Shaping an antibody against the heme-degrading monooxygenase HmoA

The binder, an antibody Fv, covers a patch of HmoA from Thermomonosporaceae where helices and loops border a few strands. Hydrophobic side chains mingle there with charged ones, especially arginines. All structures and outcomes here are computed, with effects on binding inferred from models of the complex rather than measured.

Target: MAQVKVSARDTSQRSEIRVLVYLREPEGERGVIAEAYGRARELLEGTPGLRGDQLLRSVTDPRRFTLVMEWESRRAYAAWEKAHRERGHRSPLRPYQDRERPGGHYEVFALAAGRTFRQGDAVGVSP

Starting design: VH: QVQLQETGGGLVQPGASMKLSCKASGFTISDYNIYWVRQRPGQGLEWVAWIEAGSDAADYNDKVKGRATITRDTSSNTAYLQMSSLTSEDTAVYYCARGETNVDYWGQGTTVTVSS VL: DIVLTQTPLTLPVSPGQRATISCRASQSDGFFSDLYVQWYQQKPGQPPKLLVYWTSKLASGVPARFSGSGSGTDFTLTIHPVEPEDFATYFCQQIDFLSLTFGGGTKLEIK

Co-folded model of the target and the binder:
């Protein structure tokens, strides 16, 4: 009788995390999200496992913004969230989080697939 | 019709190991988080383990860490919970459940009795 | 981890009355995240049944006499009017990104 091997659980790096935080600028208050993001970046500087963050502005609805956070692992994001809950620290962006958005004001994604094209990788091209 | 069917319960000796199965039908098991939740006689619900959709990342209740393993086999559409070093504290009905934004479907449960 | 504490442990009520069940969380919102609570009903010998998700939204097929509310650390399930089929145990539950925890349960009993 042939034995079927049961694979060990894969704990690979495919657990990279992207967090999207959805924001809406109050009417008549231009620039407040950009300013709050600047303050949030200072709080996030040096955070273990945070690979980057970006503030996006919708081209079709300029009062809508999205913060994208890039985490190296589920564990890194989890540890950071737990620490901030215990300390009671709150994002400067919380007043602008769009709680009326039908899908919620933030989402957490595991990276399912992707690639990055490095500038300058083209063969035989030089300035 | 989403269904989850647990099997593998029964009477076991203290110190033994067990392996519970959760067969999914009506959906692809790897598309959802799968949870094991247990309920001791006359007591409340206690999360045991879960496995993440699509990545096989898993986490465990502190009471079972080091002696529990949750796995998934996509080809048989089945999730598993393996536990070792069983004690009477592990006597419970074990439920398998799936989730997306909330835990929406539960199996009927399988009873594990660890005799002293 | 977030601990959910339910009160009361046992709630005697008569059919037709209002039942109010409380769930308190040991920690509140995270840096961006809000704490959301689900409510489940469980009758003896049966698996739990989802009643309320995201604190206040009714699951499909759940009667309008059930409602959920709350924010921060304090959450409430209300049943009004209580019907004979509502005598059961109720659990609150939270799911943060990492883990799933349940309250200790509240048994709704006929007075």
């Amino acid at each position: 009788m042939a034995q079927v091997k049961v694979s060990a659980r894969d704990t690979s790096q495919r657990s990279e995390i992207r967090v999207l935080v959805y924001l809406r600028e109050p009417e008549g208050e231009r620039g407040v999200i950009a300013e709050a993001y600047g303050r949030a970046r200072e709080l996030l500087e040096g955070t273990p496992g945070l690979r980057g963050d970006q503030l996006l502005r919708s081209v079709t609805d300029p009062r809508r913004f999205t913060l994208v956070m890039e985490w190296e692992s589920r564990r890194a994001y989890a540890a950071w969230e737990k620490a901030h809950r215990e300390r009671g620290h709150r994002s400067p962006l919380r007043p602008y989080q769009d709680r009326e958005r039908p899908g919620g004001h933030y989402e957490v994604f595991a990276l399912a697939a992707g690639r990055t094209f490095r500038q300058g990788d083209a063969v035989g091209v030089s300035p | 019709q989403v269904q989850l069917q647990e099997t593998g319960g029964g009477l076991v000796q203290p110190g033994a190991s067990m392996k519970l199965s959760c067969k999914a039908s009506g959906f692809t098991i790897s598309d959802y988080n799968i949870y094991w939740v247990r309920q001791r006689p006359g007591q409340g619900l206690e999360w045991v383990a879960w496995i993440e959709a699509g990545s096989d990342a898993a986490d465990y209740n502190d009471k079972v860490k080091g002696r529990a393993t949750i796995t998934r086999d996509t080809s048989s559409n089945t999730a598993y919970l393996q536990m070792s070093s069983l004690t009477s504290e592990d006597t419970a009905v074990y439920y398998c459940a799936r989730g997306e934004t909330n835990v929406d479907y539960w199996g009927q449960g399988t009873t594990v009795t660890v005799s002293s | 981890d977030i601990v959910l504490t339910q009160t009361p442990l046992t709630l005697p009520v008569s059919p037709g009355q209002r039942a109010t069940i409380s769930c308190r969380a040991s920690q509140s919102d995270g840096f961006f995240s809000d704490l959301y609570v689900q409510w489940y009903q469980q009758k003896p010998g049966q698996p739990p049944k989802l009643l309320v998700y995201w604190t206040s939204k009714l699951a499909s097929g759940v009667p309008a006499r059930f409602s959920g509310s709350g924010s921060g650390t304090d959450f409430t399930l209300t049943i009004h009017p209580v019907e004979p089929e509502d005598f059961a145990t109720y659990f609150c539950q939270q799911i943060d990104f990492l883990s799933l925890t349940f309250g200790g349960g509240t048994k709704l009993e006929i007075k």

Numbering runs sequentially along each chain. Binder residues are always marked heavy or light, and unmarked residues belong to the target.

Problem. Light Phe31 lies among Leu44, Trp80 and His84, light Ser33 hydrogen-bonds to Glu81, and light Leu98 touches Arg74 and Ala78. What do light F31W, S33R and L98F do?

Solution. Predicted affinity increases, and this variant becomes the working design. Light Trp31 reaches Ala40 and His89, light Arg33 forms a salt bridge with Glu81, and light Phe98 rests on Ala78. Fuller packing and charge pairing probably help, though no replacement can be credited alone.

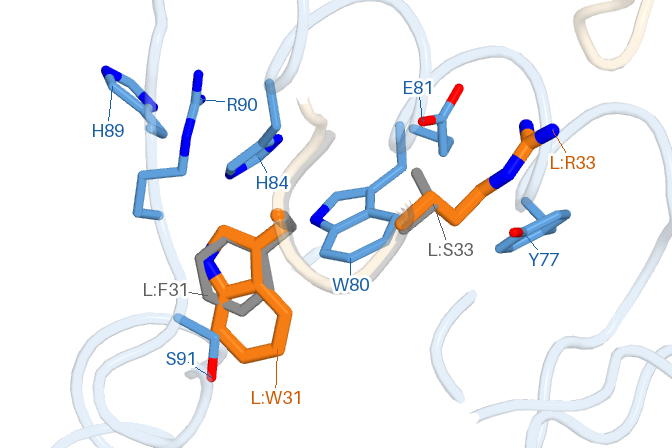
Light F31W and S33R near Trp80, Glu81 and His89, with old side chains gray, new ones orange and target residues blue. In every panel, a dashed line is a polar contact in that particular model; the text counts only contacts that most of the models share.

Problem. Light Phe32 nestles against Val19, Val21, Tyr77, Trp80 and Tyr106, while light Phe97 touches Tyr77 and Ala78. What follows from light F32Y and F97Q?

Solution. The modelled interface deteriorates. The binder shifts, and light Tyr32 leaves Val19, Tyr77 and Trp80 for Leu67, Met69 and a hydrogen bond to Ser91. Light Gln97 still touches Tyr77. The added hydroxyl may pull the ring from its hydrophobic seat.

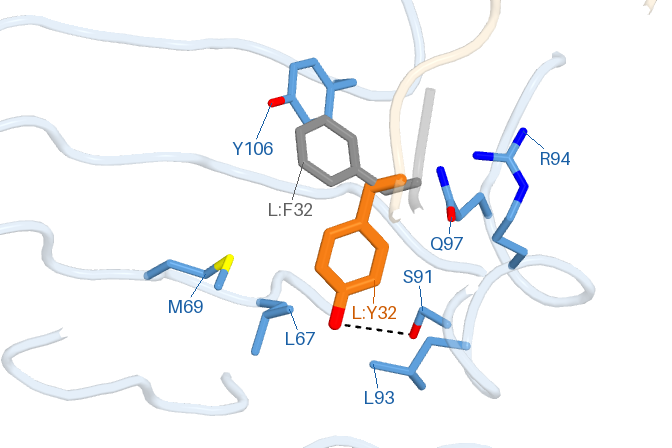
Light F32Y with Leu67, Met69 and Ser91.

Problem. Suppose light F32Y, in that same hydrophobic cluster, comes with light F98L, whose phenylalanine rests on Ala78. What then?

Solution. Predicted affinity decreases. Light Leu98 keeps Ala78, but light Tyr32 again moves toward Ser91. The repetition suggests that tyrosine fits poorly here.

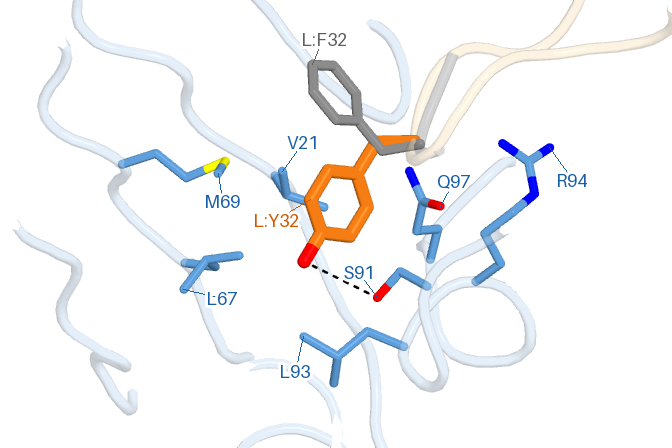
Light F32Y with Val21, Met69 and Ser91.

Problem. Light Asp29 contacts Arg90 and Arg94, and the backbone of light Gly30 bonds to Arg94. How do light D29E and G30Q fare with light F32I in the hydrophobic cluster?

Solution. The modelled interface deteriorates sharply, and the binder cannot be placed reliably. No new contacts can be read, but losing glycine's flexibility or the aromatic ring could unsettle the loop.

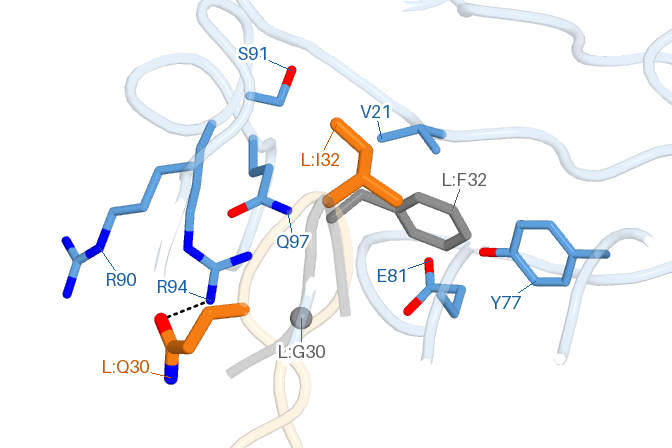
Light F32I and G30Q with Val21, Tyr77 and Arg94.

Problem. Light Arg33 pairs with Glu81 and lies against Tyr106, and light Phe98 touches Ala78. What happens with light R33G and F98L?

Solution. There is a large decrease in predicted affinity. Light Leu98 retains Ala78, while light Gly33 keeps only a backbone bond to Arg94. The lost salt bridge and packing plausibly contribute.

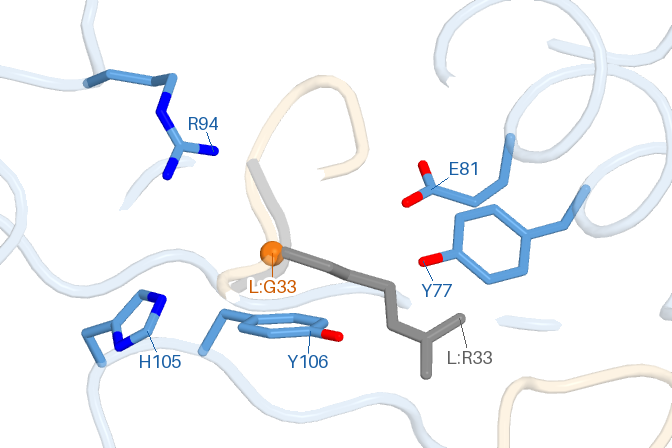
Light R33G with Glu81, Arg94 and Tyr106.

Problem. Light Trp31 stretches from Ala40 and Leu44 to His89, and light Phe97 meets Tyr77 and Ala78. What comes of light W31Y and F97V?

Solution. The modelled interface deteriorates. Light Tyr31 keeps Trp80 and His84 but loses Ala40 and Leu44, and light Val97 only grazes the target. Tyrosine may fill the site less well than tryptophan.

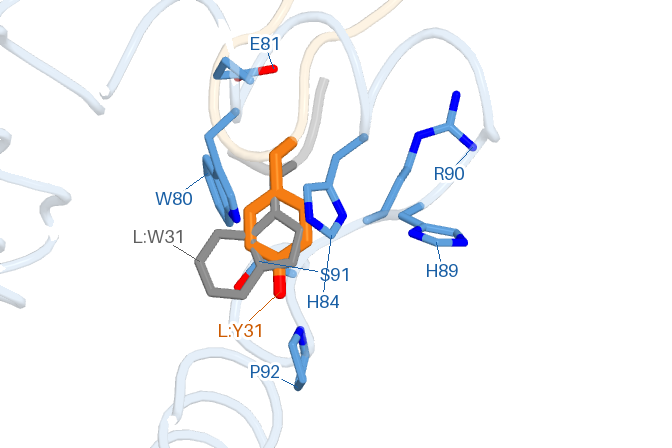
Light W31Y with Trp80, His84 and His89.

Problem. Light Arg33 pairs with Glu81, light Asp34 with Arg94 and Arg99, and light Tyr36 hydrogen-bonds to His105. What is the effect of light R33I, D34S and Y36L?

Solution. Predicted affinity decreases steeply, and the model finds no dependable binding arrangement. Removing these charged and polar groups together probably costs the loop its grip.

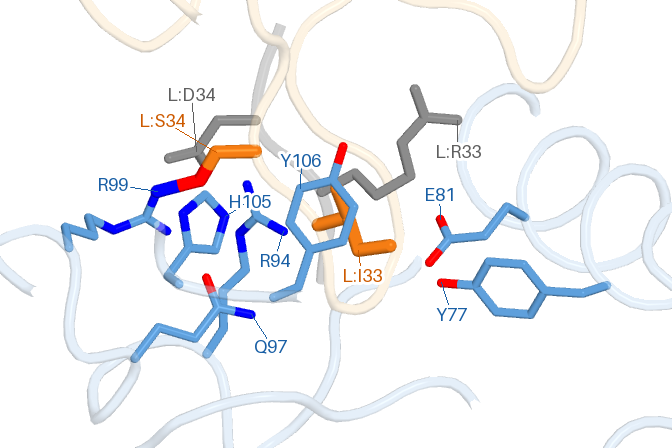
Light R33I and D34S with Glu81, Arg94 and Arg99.

Problem. Heavy Ala57 just brushes Arg74, and light Phe97 touches Tyr77 and Ala78. Where do heavy A57E and light F97V lead?

Solution. The modelled interface improves, so both enter the working design. Heavy Glu57 lies against Arg74, plausibly aided by their opposite charges, and light Val97 keeps Tyr77. Valine is evidently tolerated, which points to light W31Y as the likelier cause of the earlier setback.

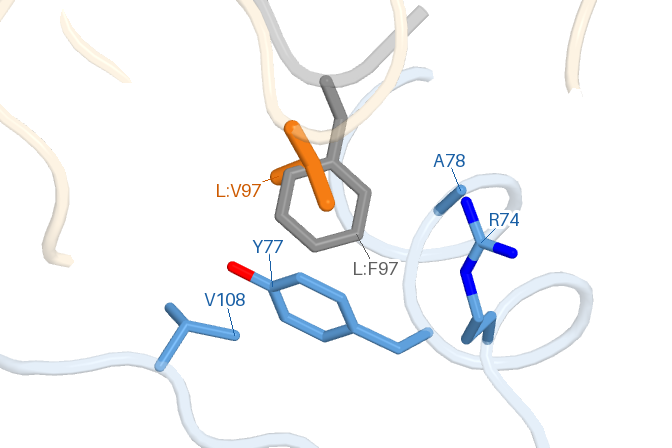
Light F97V with Arg74, Tyr77 and Ala78.

Problem. Light Trp31 reaches Leu43 and Leu44, while light Arg33 lies against Glu81 and Tyr106. How do light W31Y and R33G perform together?

Solution. Predicted affinity decreases. Light Tyr31 misses both leucines, and light Gly33 holds on by its backbone alone. As before, these positions seem to prefer larger side chains.

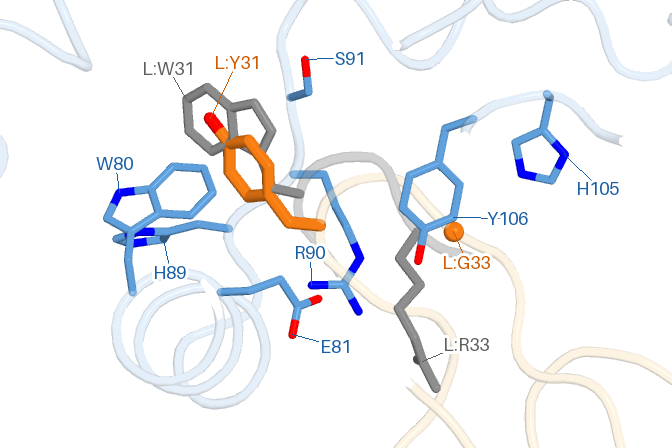
Light W31Y and R33G with Trp80, Glu81 and Tyr106.

Problem. Neither light Val37 nor light Ser99 consistently touches the target. What do light V37I and S99T do?

Solution. Predicted affinity increases, and both are carried forward. The new residues also stay clear of the target, so their contacts cannot explain the gain. They may subtly reposition the loops, since light Val97 now meets Glu81 and light Phe98 meets Val108.

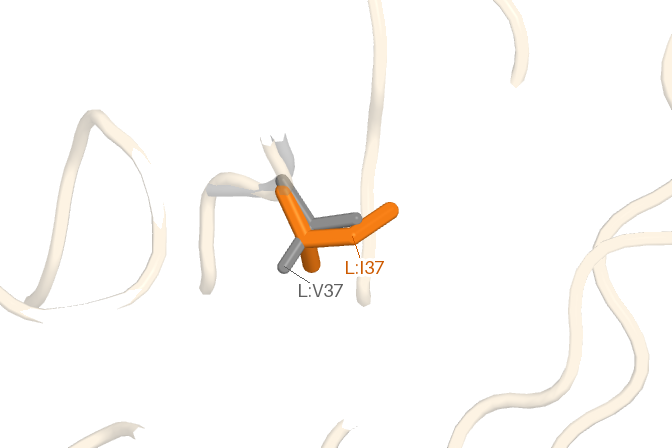
Light V37I, with no target residue near enough to draw.

Problem. Heavy Asp56 makes no lasting contact, while light Asp29 rests against Arg94 and bonds through its backbone to Arg90. What about heavy D56T with light D29S?

Solution. The modelled interface is essentially unchanged, and the working design stands. Heavy Thr56 stays out of contact. Light Ser29 keeps the backbone bond and hydrogen-bonds to Arg94, so a charge seems dispensable here.

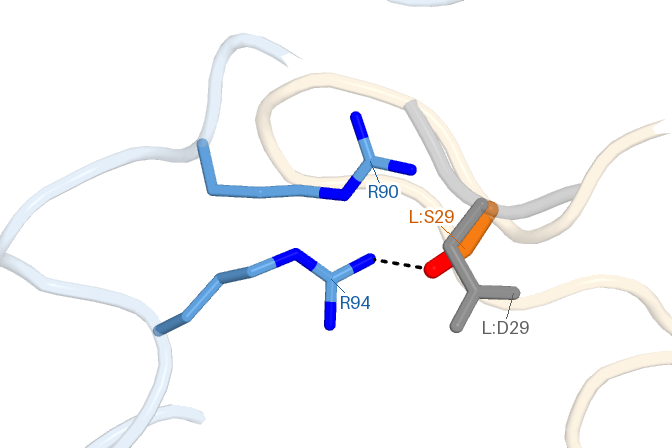
Light D29S with Arg90 and Arg94.

Problem. Now light D29S, beside Arg90 and Arg94, comes with light L35F, whose leucine has no regular target partner. How does this pair compare?

Solution. Predicted affinity holds level, and neither replacement is kept. Light Ser29 hydrogen-bonds to Arg90, while light Phe35 merely skims Arg85, apparently adding little.

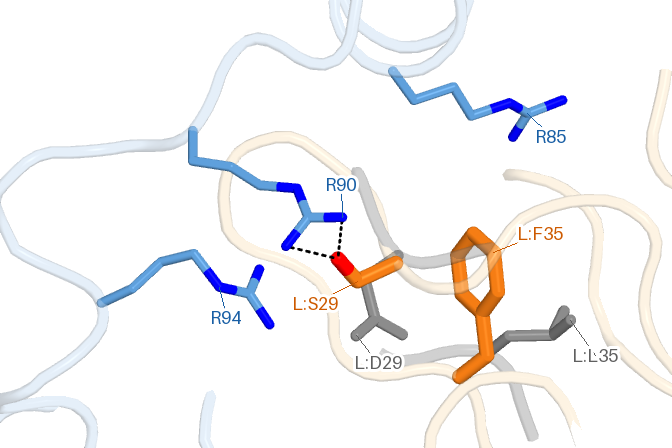
Light D29S and L35F with Arg85, Arg90 and Arg94.

Problem. Heavy Thr101 and light Ile95 have no persistent target contacts. What happens when heavy T101I and light I95D accompany light D29S, next to those same arginines?

Solution. The modelled interface deteriorates. Light Ser29 bonds to Arg94, the other new residues remain out of contact, and light Phe98 loses Val108. Since light D29S was tolerated before, an indirect effect of its companions is more likely.

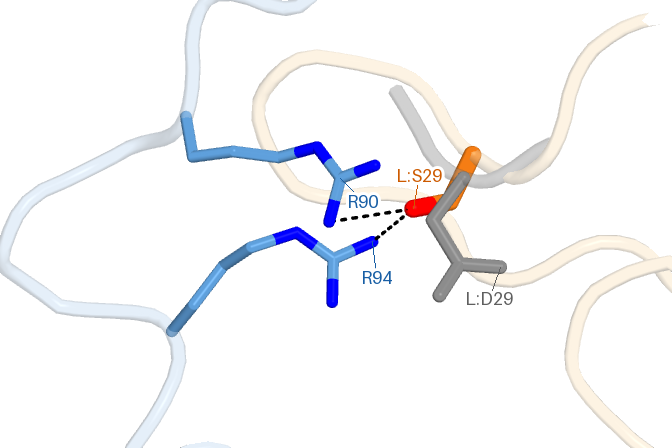
Light D29S beside Arg90 and Arg94.

Problem. Light Arg33 pairs with Glu81 and light Asp96 with Arg85, though each also sits near a like charge. What results from light R33Y and D96L?

Solution. Predicted affinity decreases. Light Tyr33 hydrogen-bonds to Glu81 and Arg85, and light Leu96 leans on Arg85. The lost salt bridges seem to outweigh any relief from repulsion.

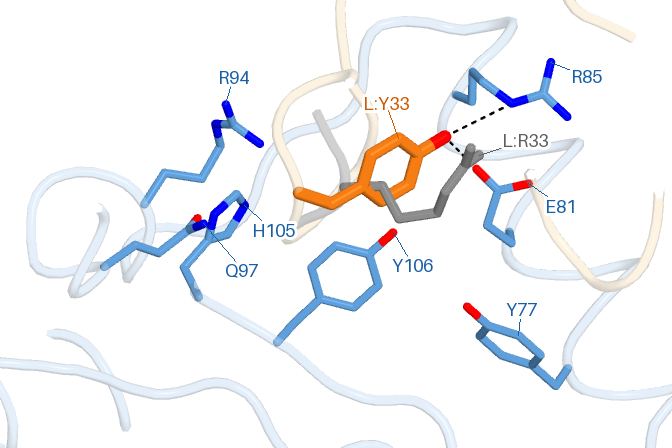
Light R33Y with Glu81, Arg85 and Tyr106.

Problem. Heavy Ser55 touches Arg14, and light Asp34 bridges Arg94 and Arg99 while bonding to His105. How do heavy S55E and light D34S fare?

Solution. The modelled interface deteriorates markedly. Heavy Glu55 scarcely reaches Arg14, and light Ser34 has only faint contacts. Both variants lacking this aspartate suffer heavily, suggesting that its charge matters, although it is never replaced alone.

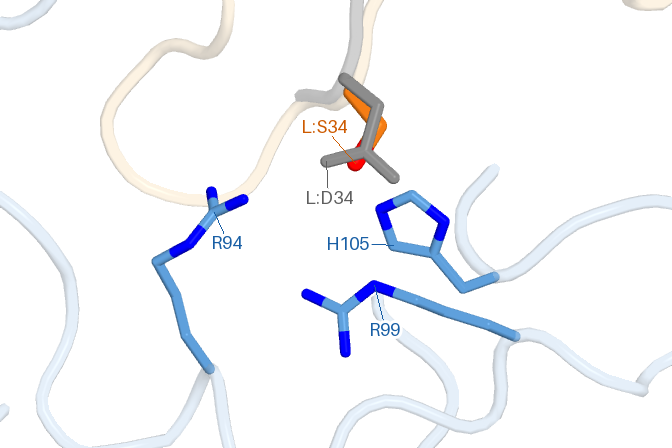
Light D34S with Arg94, Arg99 and His105.

The best design overall carries heavy A57E and light F31W, S33R, V37I, F97V, L98F and S99T. Its interface is confidently modelled, and its predicted affinity is far above that of the start.

Final design: VH: QVQLQETGGGLVQPGASMKLSCKASGFTISDYNIYWVRQRPGQGLEWVAWIEAGSDEADYNDKVKGRATITRDTSSNTAYLQMSSLTSEDTAVYYCARGETNVDYWGQGTTVTVSS VL: DIVLTQTPLTLPVSPGQRATISCRASQSDGWFRDLYIQWYQQKPGQPPKLLVYWTSKLASGVPARFSGSGSGTDFTLTIHPVEPEDFATYFCQQIDVFTLTFGGGTKLEIK

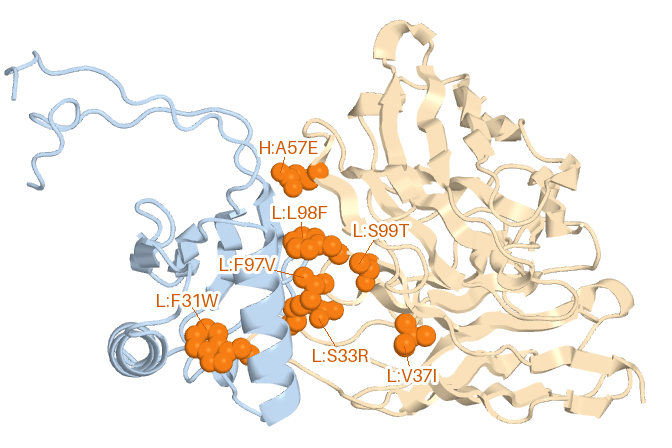
The final complex, with the target pale blue, the binder pale orange and side chains that differ from the start as orange spheres.

The predictions favor a binder anchored by its first light-chain loop. They prefer light Trp31 between Leu44, Trp80 and His89, and light Phe32 against Val19, Val21 and Tyr77. Around these rings they favor complementary charges: light Arg33 for Glu81, light Asp34 for Arg94 and Arg99, light Asp96 for Arg85, and heavy Glu52 and Glu57 for Arg74. Hydrophobic light Val97 and Phe98 cover Tyr77 and Ala78, while light position 29 accepts aspartate or serine.

The models argue against tyrosine at light 31 or 32 and against removing the charges at light 33 and 34. They also suggest caution with light Gly30 and Ile95 and heavy Thr101, which may shape the loops. Because the replacements always came in groups, each of these preferences remains an inference.